# Mutating a minibinder against an Acidimicrobiaceae KH domain protein

The starting design was a helical minibinder of 93 residues, modelled against a KH domain-containing protein from an Acidimicrobiaceae bacterium.

Target sequence: MSDEQDFNTVEPEPTQAINLLTYLGHSMVSANEAVEVEWTRTGNTVKFTVYVPSADMGKVIGKGGRIANAIRTLVRVAGAKDGVETSVEFSEAR

Starting binder sequence: SIKKALLNEITSDLKKLLEFLMVVAAMRDEEDAKKLREEIENALEDETKSLEELIDVAAKVLKSLGKKYAGDPLFKKAAEFYKEIMEVKAKLQ

Predicted complex (target, then binder):
């Protein structure tokens, strides 16, 4: 019981969801560090935007959006551990 | 009925497992992994597939991915989920 007082008054980052999305993005995109994960928080909801090179977008989205939807499900589980609701959007990198 | 509802739940969990396996396969650029991903997609799109046919696809994909990725944390979670689904199904004999 060493965690009697977590005096962290700023909103905590949704670390588990961030780490999962970063891991998946870098694993699925063969380019070096072209993948970026940004997030904004409104209340208890975190909106993630994952920037993916256009050449890799089809791989990340998958046929009928099935891979993207599976990623959203995995992120929802990780977000629950962070205490947040999540949404994930995939956008083209510059 | 209760048995019917449990079989529907098993089918639903199996489809979630197949979606999870698609993500594991998509993390790889190898030709074999791309073929496994396509096989999963086709199985999920085919509404005529039976529970046993979906089990066969999942088992095949787990076996193929396990040859190279047995140590991957996401693969291990998928294999554990498959085992849990099969344990529940076995109780419905």
């Amino acid at each position: 019981m060493s965690d009697e007082q977590d005096f962290n008054t700023v909103e905590p980052e949704p670390t588990q969801a961030i780490n999962l999305l970063t891991y998946l993005g870098h694993s699925m995109v063969s380019a070096n560090e072209a993948v970026e994960v940004e997030w904004t928080r409104t209340g208890n909801t975190v909106k993630f935007t994952v920037y993916v090179p256009s050449a890799d977008m089809g791989k990340v989205i998958g046929k009928g959006g099935r891979i993207a939807n599976a990623i959203r499900t995995l992120v929802r589980v990780a977000g629950a551990k962070d205490g947040v609701e999540t949404s994930v959007e995939f956008s083209e990198a510059r | 009925s209760i048995k019917k509802a449990l079989l529907n739940e098993i089918t639903s969990d199996l489809k979630k497992l197949l979606e999870f396996l698609m993500v594991v396969a998509a993390m790889r650029d190898e030709e074999d992994a791309k073929k496994l991903r396509e096989e999963i997609e086709n199985a999920l799109e085919d509404e005529t597939k039976s529970l046993e046919e979906l089990i066969d696809v999942a088992a095949k994909v787990l076996k193929s991915l396990g040859k190279k990725y047995a140590g991957d944390p996401l693969f291990k979670k998928a294999a554990e989920f498959y085992k849990e689904i099969m344990e529940v199904k076995a109780k419905l004999q």

The binder's first helix supplied most of the contacts: Phe20 lay against target Leu74, Met22 against target Arg66, Val23 against target Ala70 and Leu74, and Met27 against target Tyr23 and Ser27. Glu45 in helix 2 formed a salt bridge with target Lys63, and the binder's own Leu74, in helix 4, rested on target Tyr23.

All structures and effects described here were computed rather than measured, each effect resting on how a structure prediction model rated the interface. Mutations were made in the binder, and each mutant was compared with the baseline, the best design up to that point.

## p.Met22Trp and p.Val23Gln

Met22 had touched target Arg66, and Val23 target Ala70 and Leu74. With both replaced, computed binding went down. No reliable pose emerged, but either the bulky indole or a polar amide on a nonpolar patch could have been responsible.

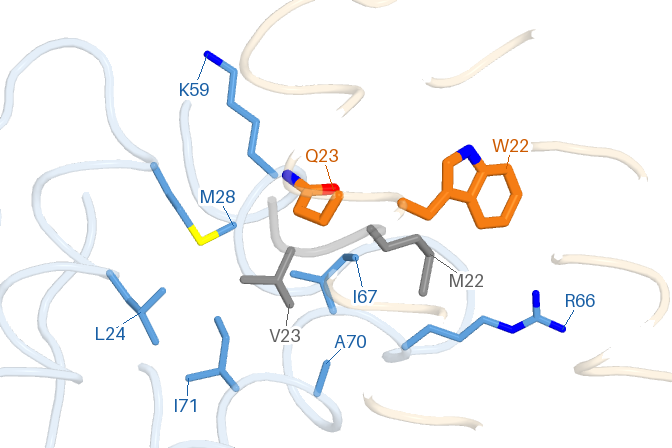
Mutations p.Met22Trp and p.Val23Gln, with old side chains gray, new ones orange, and target residues, including Arg66, Ile67 and Ala70, blue. Only one of the repeated predictions is pictured each time, with dashes for its possible hydrogen bonds; the discussion ignores those that don't recur across predictions.

## p.Ala26Gly and p.Leu74Ala

Ala26 in helix 1 had grazed target Ile67, while binder Leu74 had leaned on target Tyr23. The mutant ranked lower, and its placement was uncertain. Glycine may have loosened the helix, or alanine may have given up useful packing.

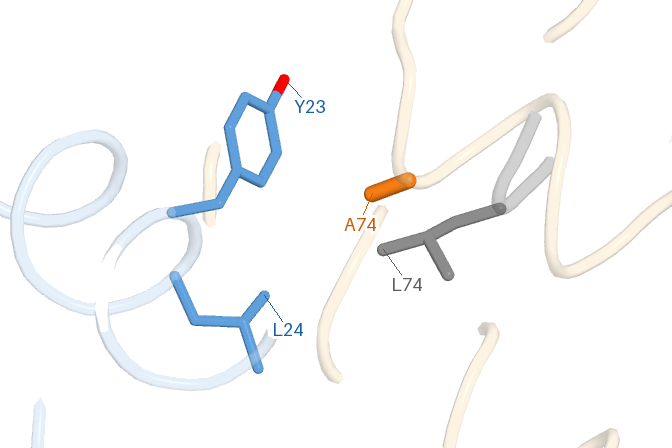
Mutation p.Leu74Ala beside target Tyr23 and Leu24.

## p.Met27Arg

Arginine replaced the methionine that lay on target Tyr23 and Ser27. The prediction hardly moved, so the mutation was not kept. Arg27 contacted target Ser27 and Met28, perhaps trading one contact for another of similar worth.

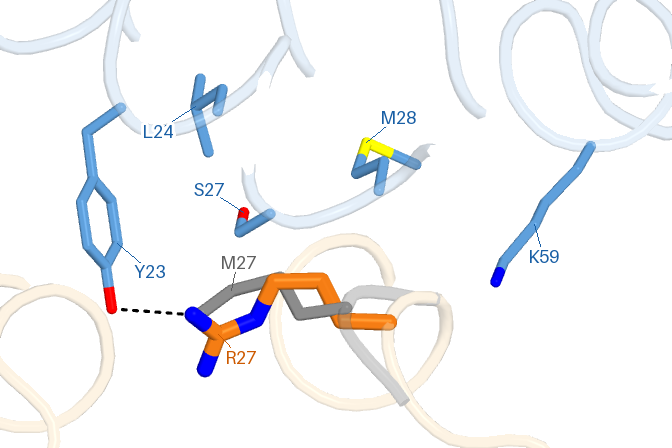
Mutation p.Met27Arg among target Tyr23, Ser27 and Met28.

## p.Asp72Leu

Asp72, in a binder loop, had only brushed target Tyr23. The leucine mutant scored about level with the baseline. Its contact was just as marginal, which probably left the added hydrophobic surface unused.

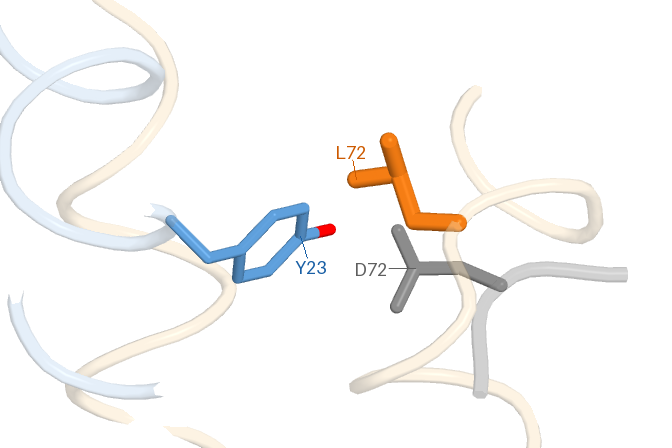
Mutation p.Asp72Leu near target Tyr23.

## p.Glu41Ala and p.Leu44His

In helix 2, Glu41 had no steady partner and Leu44 scarcely reached target Arg66. This pair came out behind in the prediction. Without a dependable pose, contacts could not explain the loss.

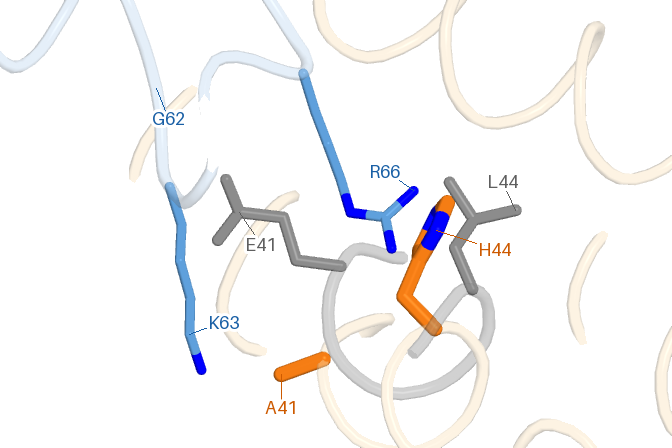
Mutations p.Glu41Ala and p.Leu44His, laid onto the earlier pose near target Gly62, Lys63 and Arg66.

## p.Asn42Val and p.Leu74Phe

Asn42 in helix 2 had made no lasting target contact, whereas binder Leu74 had met target Tyr23. Computed binding stayed about the same. The model could not place the mutant confidently, so any stacking between the aromatic rings remained conjecture.

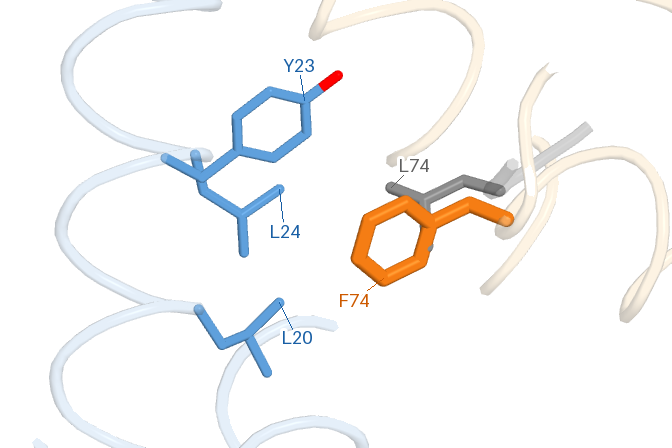
Mutation p.Leu74Phe with target Leu20, Tyr23 and Leu24.

## p.Val23Leu and p.Ala26Met

Larger nonpolar residues replaced Val23, which sat on target Ala70 and Leu74, and Ala26, at the edge of target Ile67. The ranking was essentially unchanged. The pose was uncertain, and the two mutations might have been individually harmless or have offset each other.

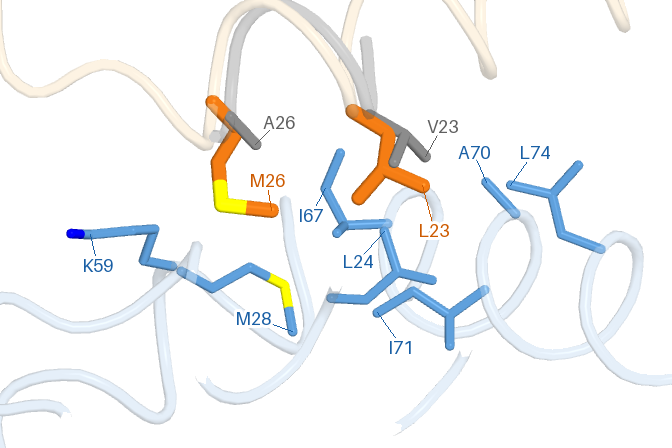
Mutations p.Val23Leu and p.Ala26Met facing target Ile67, Ala70 and Leu74.

## p.Ala26Asp and p.Glu41Trp

Ala26 had lightly touched target Ile67, and Glu41 had lacked a consistent contact. The modelled interaction got weaker, with no trustworthy pose. A carboxylate near a hydrophobic side chain may have been costly, although the tryptophan could also have contributed.

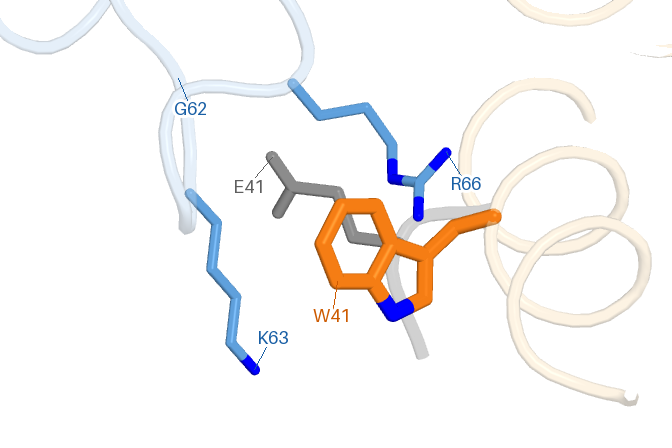
Mutation p.Glu41Trp with target Gly62, Lys63 and Arg66.

## p.Asp72Tyr

The loop aspartate that skimmed target Tyr23 became tyrosine. This mutant ranked alongside the baseline. Its placement was unresolved, leaving no evidence of a useful aromatic contact.

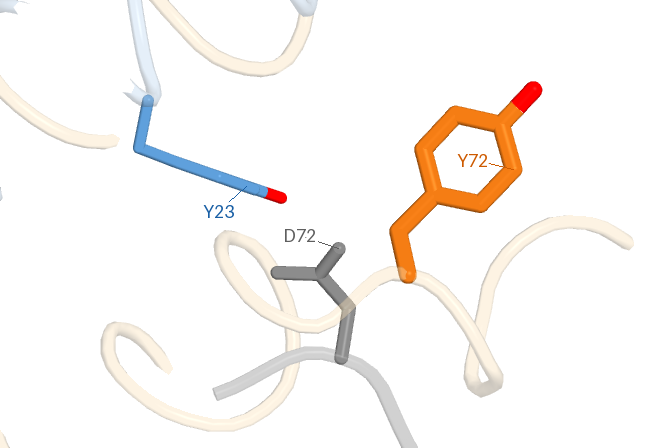
Mutation p.Asp72Tyr near target Tyr23.

## p.Met27Lys and p.Asp29Pro

Met27 had rested against target Tyr23 and Ser27, while Asp29, in the following loop, had no regular partner. The mutant scored below the baseline and gave no clear pose. Lysine may have packed less well, or proline may have strained the loop.

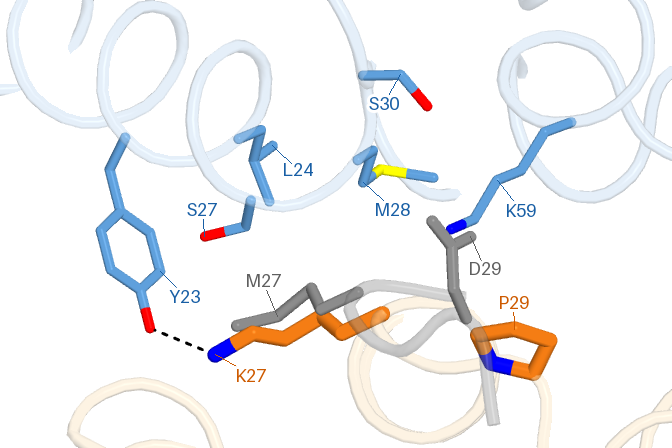
Mutations p.Met27Lys and p.Asp29Pro near target Tyr23, Ser27, Met28 and Ser30.

## p.Val23Met

Val23, seated on target Ala70 and Leu74, was changed alone. Computed binding went down. Although the pose was unreliable, the result suggested that hydrophobicity was not enough, and that compact valine fitted better than long, flexible methionine.

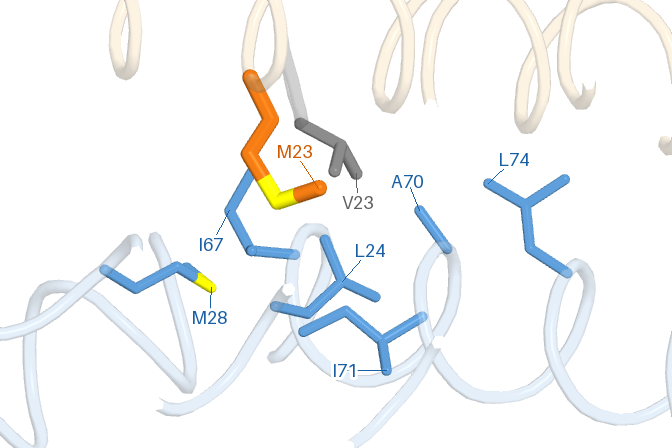
Mutation p.Val23Met opposite target Ala70, Ile71 and Leu74.

## p.Asp29Trp

Loop residue Asp29 had made no steady contact with the target. Substituting tryptophan left the prediction much as it was, and the starting design remained the baseline. Trp29 found no partner either, presumably because it lay outside the interface.

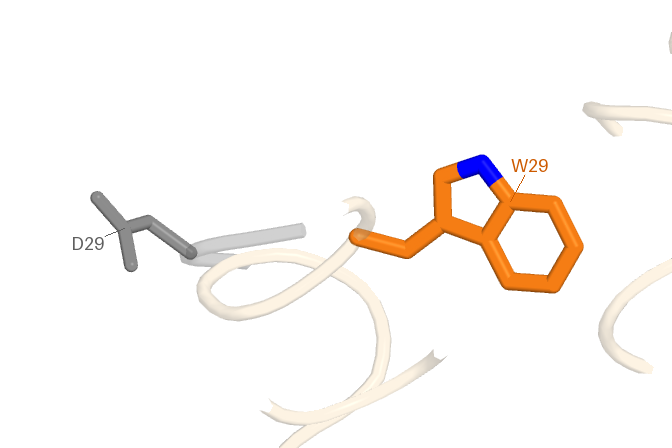
Mutation p.Asp29Trp, with the old binder laid onto the new pose and no target residue close enough to draw.

## p.Leu44Glu

Glutamate replaced the helix 2 leucine that had just reached target Arg66. The modelled interaction got much stronger, and this mutant became the baseline.

Glu44 formed a salt bridge with target Arg66. Helix 1 also gained packing, through Glu19 on target Thr73 and Met22 on target Ile67 and Ala70. A carboxylate complements arginine's positive charge as neither leucine nor histidine can, and this pairing probably helped seat the neighbouring helix.

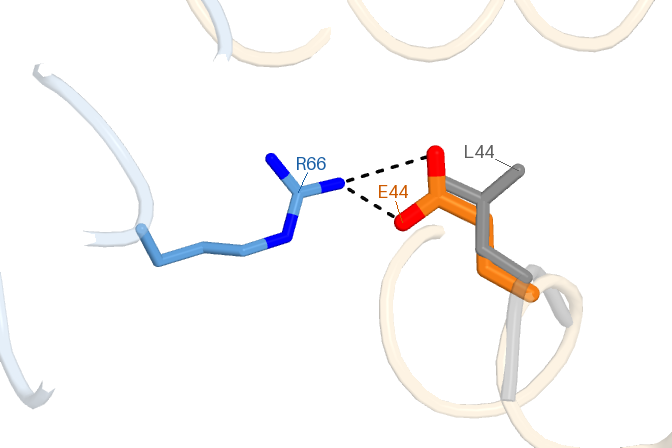
Mutation p.Leu44Glu beside target Arg66, with the old binder laid onto the new pose.

## p.Ala26Gln and p.Leu74Val

In the new baseline, Ala26 lay against target Ile67 and binder Leu74 against target Tyr23. The double mutant came out far ahead in the prediction, and both mutations were carried forward with Glu44.

Gln26 packed against target Met28, Lys59 and Ile67 and hydrogen-bonded to the backbone of that lysine. Val74 touched target Tyr23 and Leu74. Elsewhere, binder Glu19 gained a hydrogen bond to the backbone of target Ala70, Asp72 settled on target Tyr23, and Phe81 met target Val77, while Met22 lost target Ile67 and Ala70. Glutamine plausibly offered both reach and a hydrogen-bond donor, a combination missing from the glycine, methionine and aspartate tried earlier. Valine may have eased the fit of helix 4, however, so neither mutation could take sole credit.

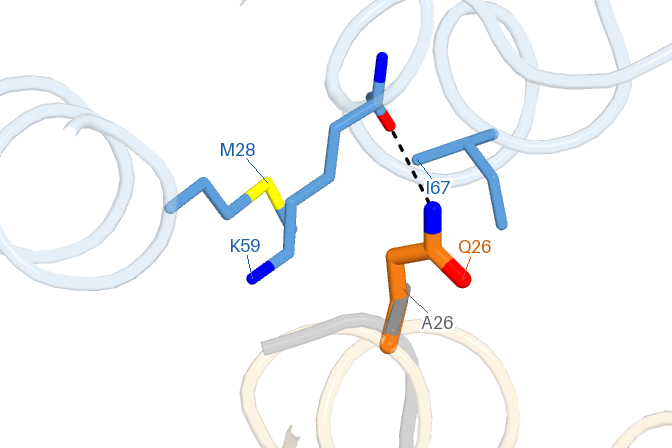
Mutation p.Ala26Gln among target Met28, Lys59 and Ile67.

## p.Met27Arg beside Gln26

Met27, now touching target Tyr23, Ser27 and Met28, was again changed to arginine. Computed binding went down sharply, and methionine was retained.

Arg27 hydrogen-bonded to target Tyr23 and still packed against it and target Met28, but no longer against target Ser27. Binder Phe20 gained target Thr73, while Glu19 lost its contacts with target Ala70 and Thr73, including the backbone hydrogen bond. The same mutation had been neutral in the starting design, so arginine probably disturbed a seating of helix 1 that had developed since. A tolerated mutation need not stay tolerated as an interface changes.

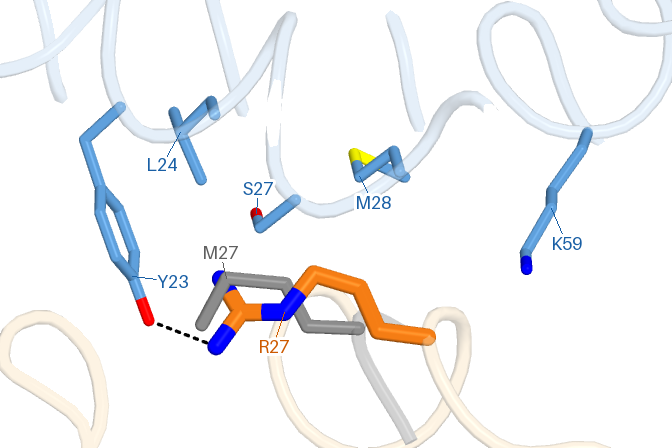
Mutation p.Met27Arg with target Tyr23, Ser27, Met28 and Lys59.

## p.Glu44Leu and p.Phe81Tyr

Glu44 had paired with target Arg66, and Phe81 in helix 4 had lain on target Val77. The mutant ranked lower and was not kept.

Leu44 only grazed target Arg66, and Tyr81 had no stable contact. Binder Glu45 picked up a salt bridge to target Arg66, and Phe20 and Met27 added packing, but Glu19 lost its own bridge to that arginine and its hold on target Ala70. Removing Glu44 probably mattered, given its earlier effect alone, although the share due to tyrosine's polar hydroxyl could not be separated.

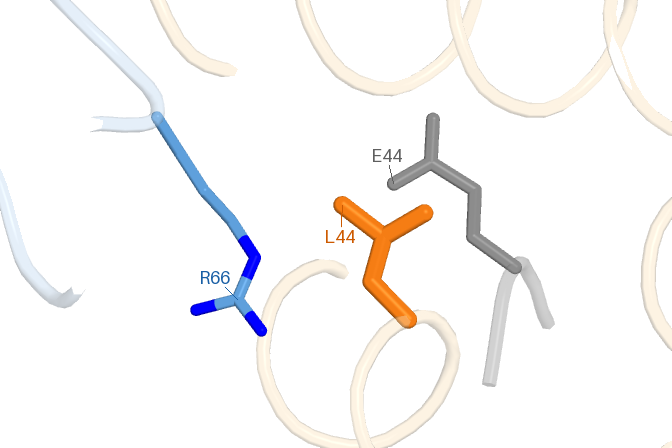
Mutation p.Glu44Leu beside target Arg66.

## The design with p.Ala26Gln, p.Leu44Glu and p.Leu74Val

The best design carried these three mutations, ranked far above the start, and had a confidently predicted interface.

Final binder sequence: SIKKALLNEITSDLKKLLEFLMVVAQMRDEEDAKKLREEIENAEEDETKSLEELIDVAAKVLKSLGKKYAGDPVFKKAAEFYKEIMEVKAKLQ

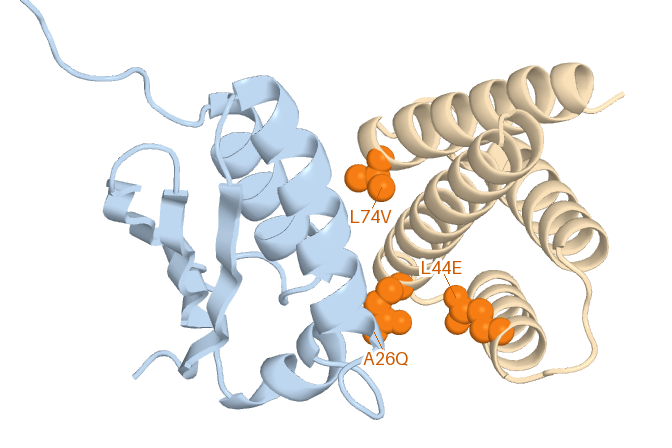
The final complex, with the target pale blue, the binder pale orange, and side chains that differ from the start as orange spheres.

The predictions favored acidic side chains around target Arg66, supplied by binder Glu44 and Glu19, with Glu44 the only gain isolated by a single mutation. Nonpolar residues carried much of the remaining interface: binder Phe20, Val23 and Phe81 covered the patch formed by target Ala70, Leu74 and Val77, while binder Met27, Pro73 and Val74 gathered around target Tyr23. A neutral hydrogen-bond donor at binder position 26, long enough to reach the backbone of target Lys59, was favored together with valine at binder position 74.

The predictions disfavored methionine at binder position 23 and, in the improved interface, arginine at 27. Less certainly, because they came in pairs, they argued against tryptophan at 22, glutamine at 23, glycine or aspartate at 26, lysine at 27, alanine at 74 and tyrosine at 81. Larger hydrophobic residues at binder loop positions 29 and 72 brought no computed benefit.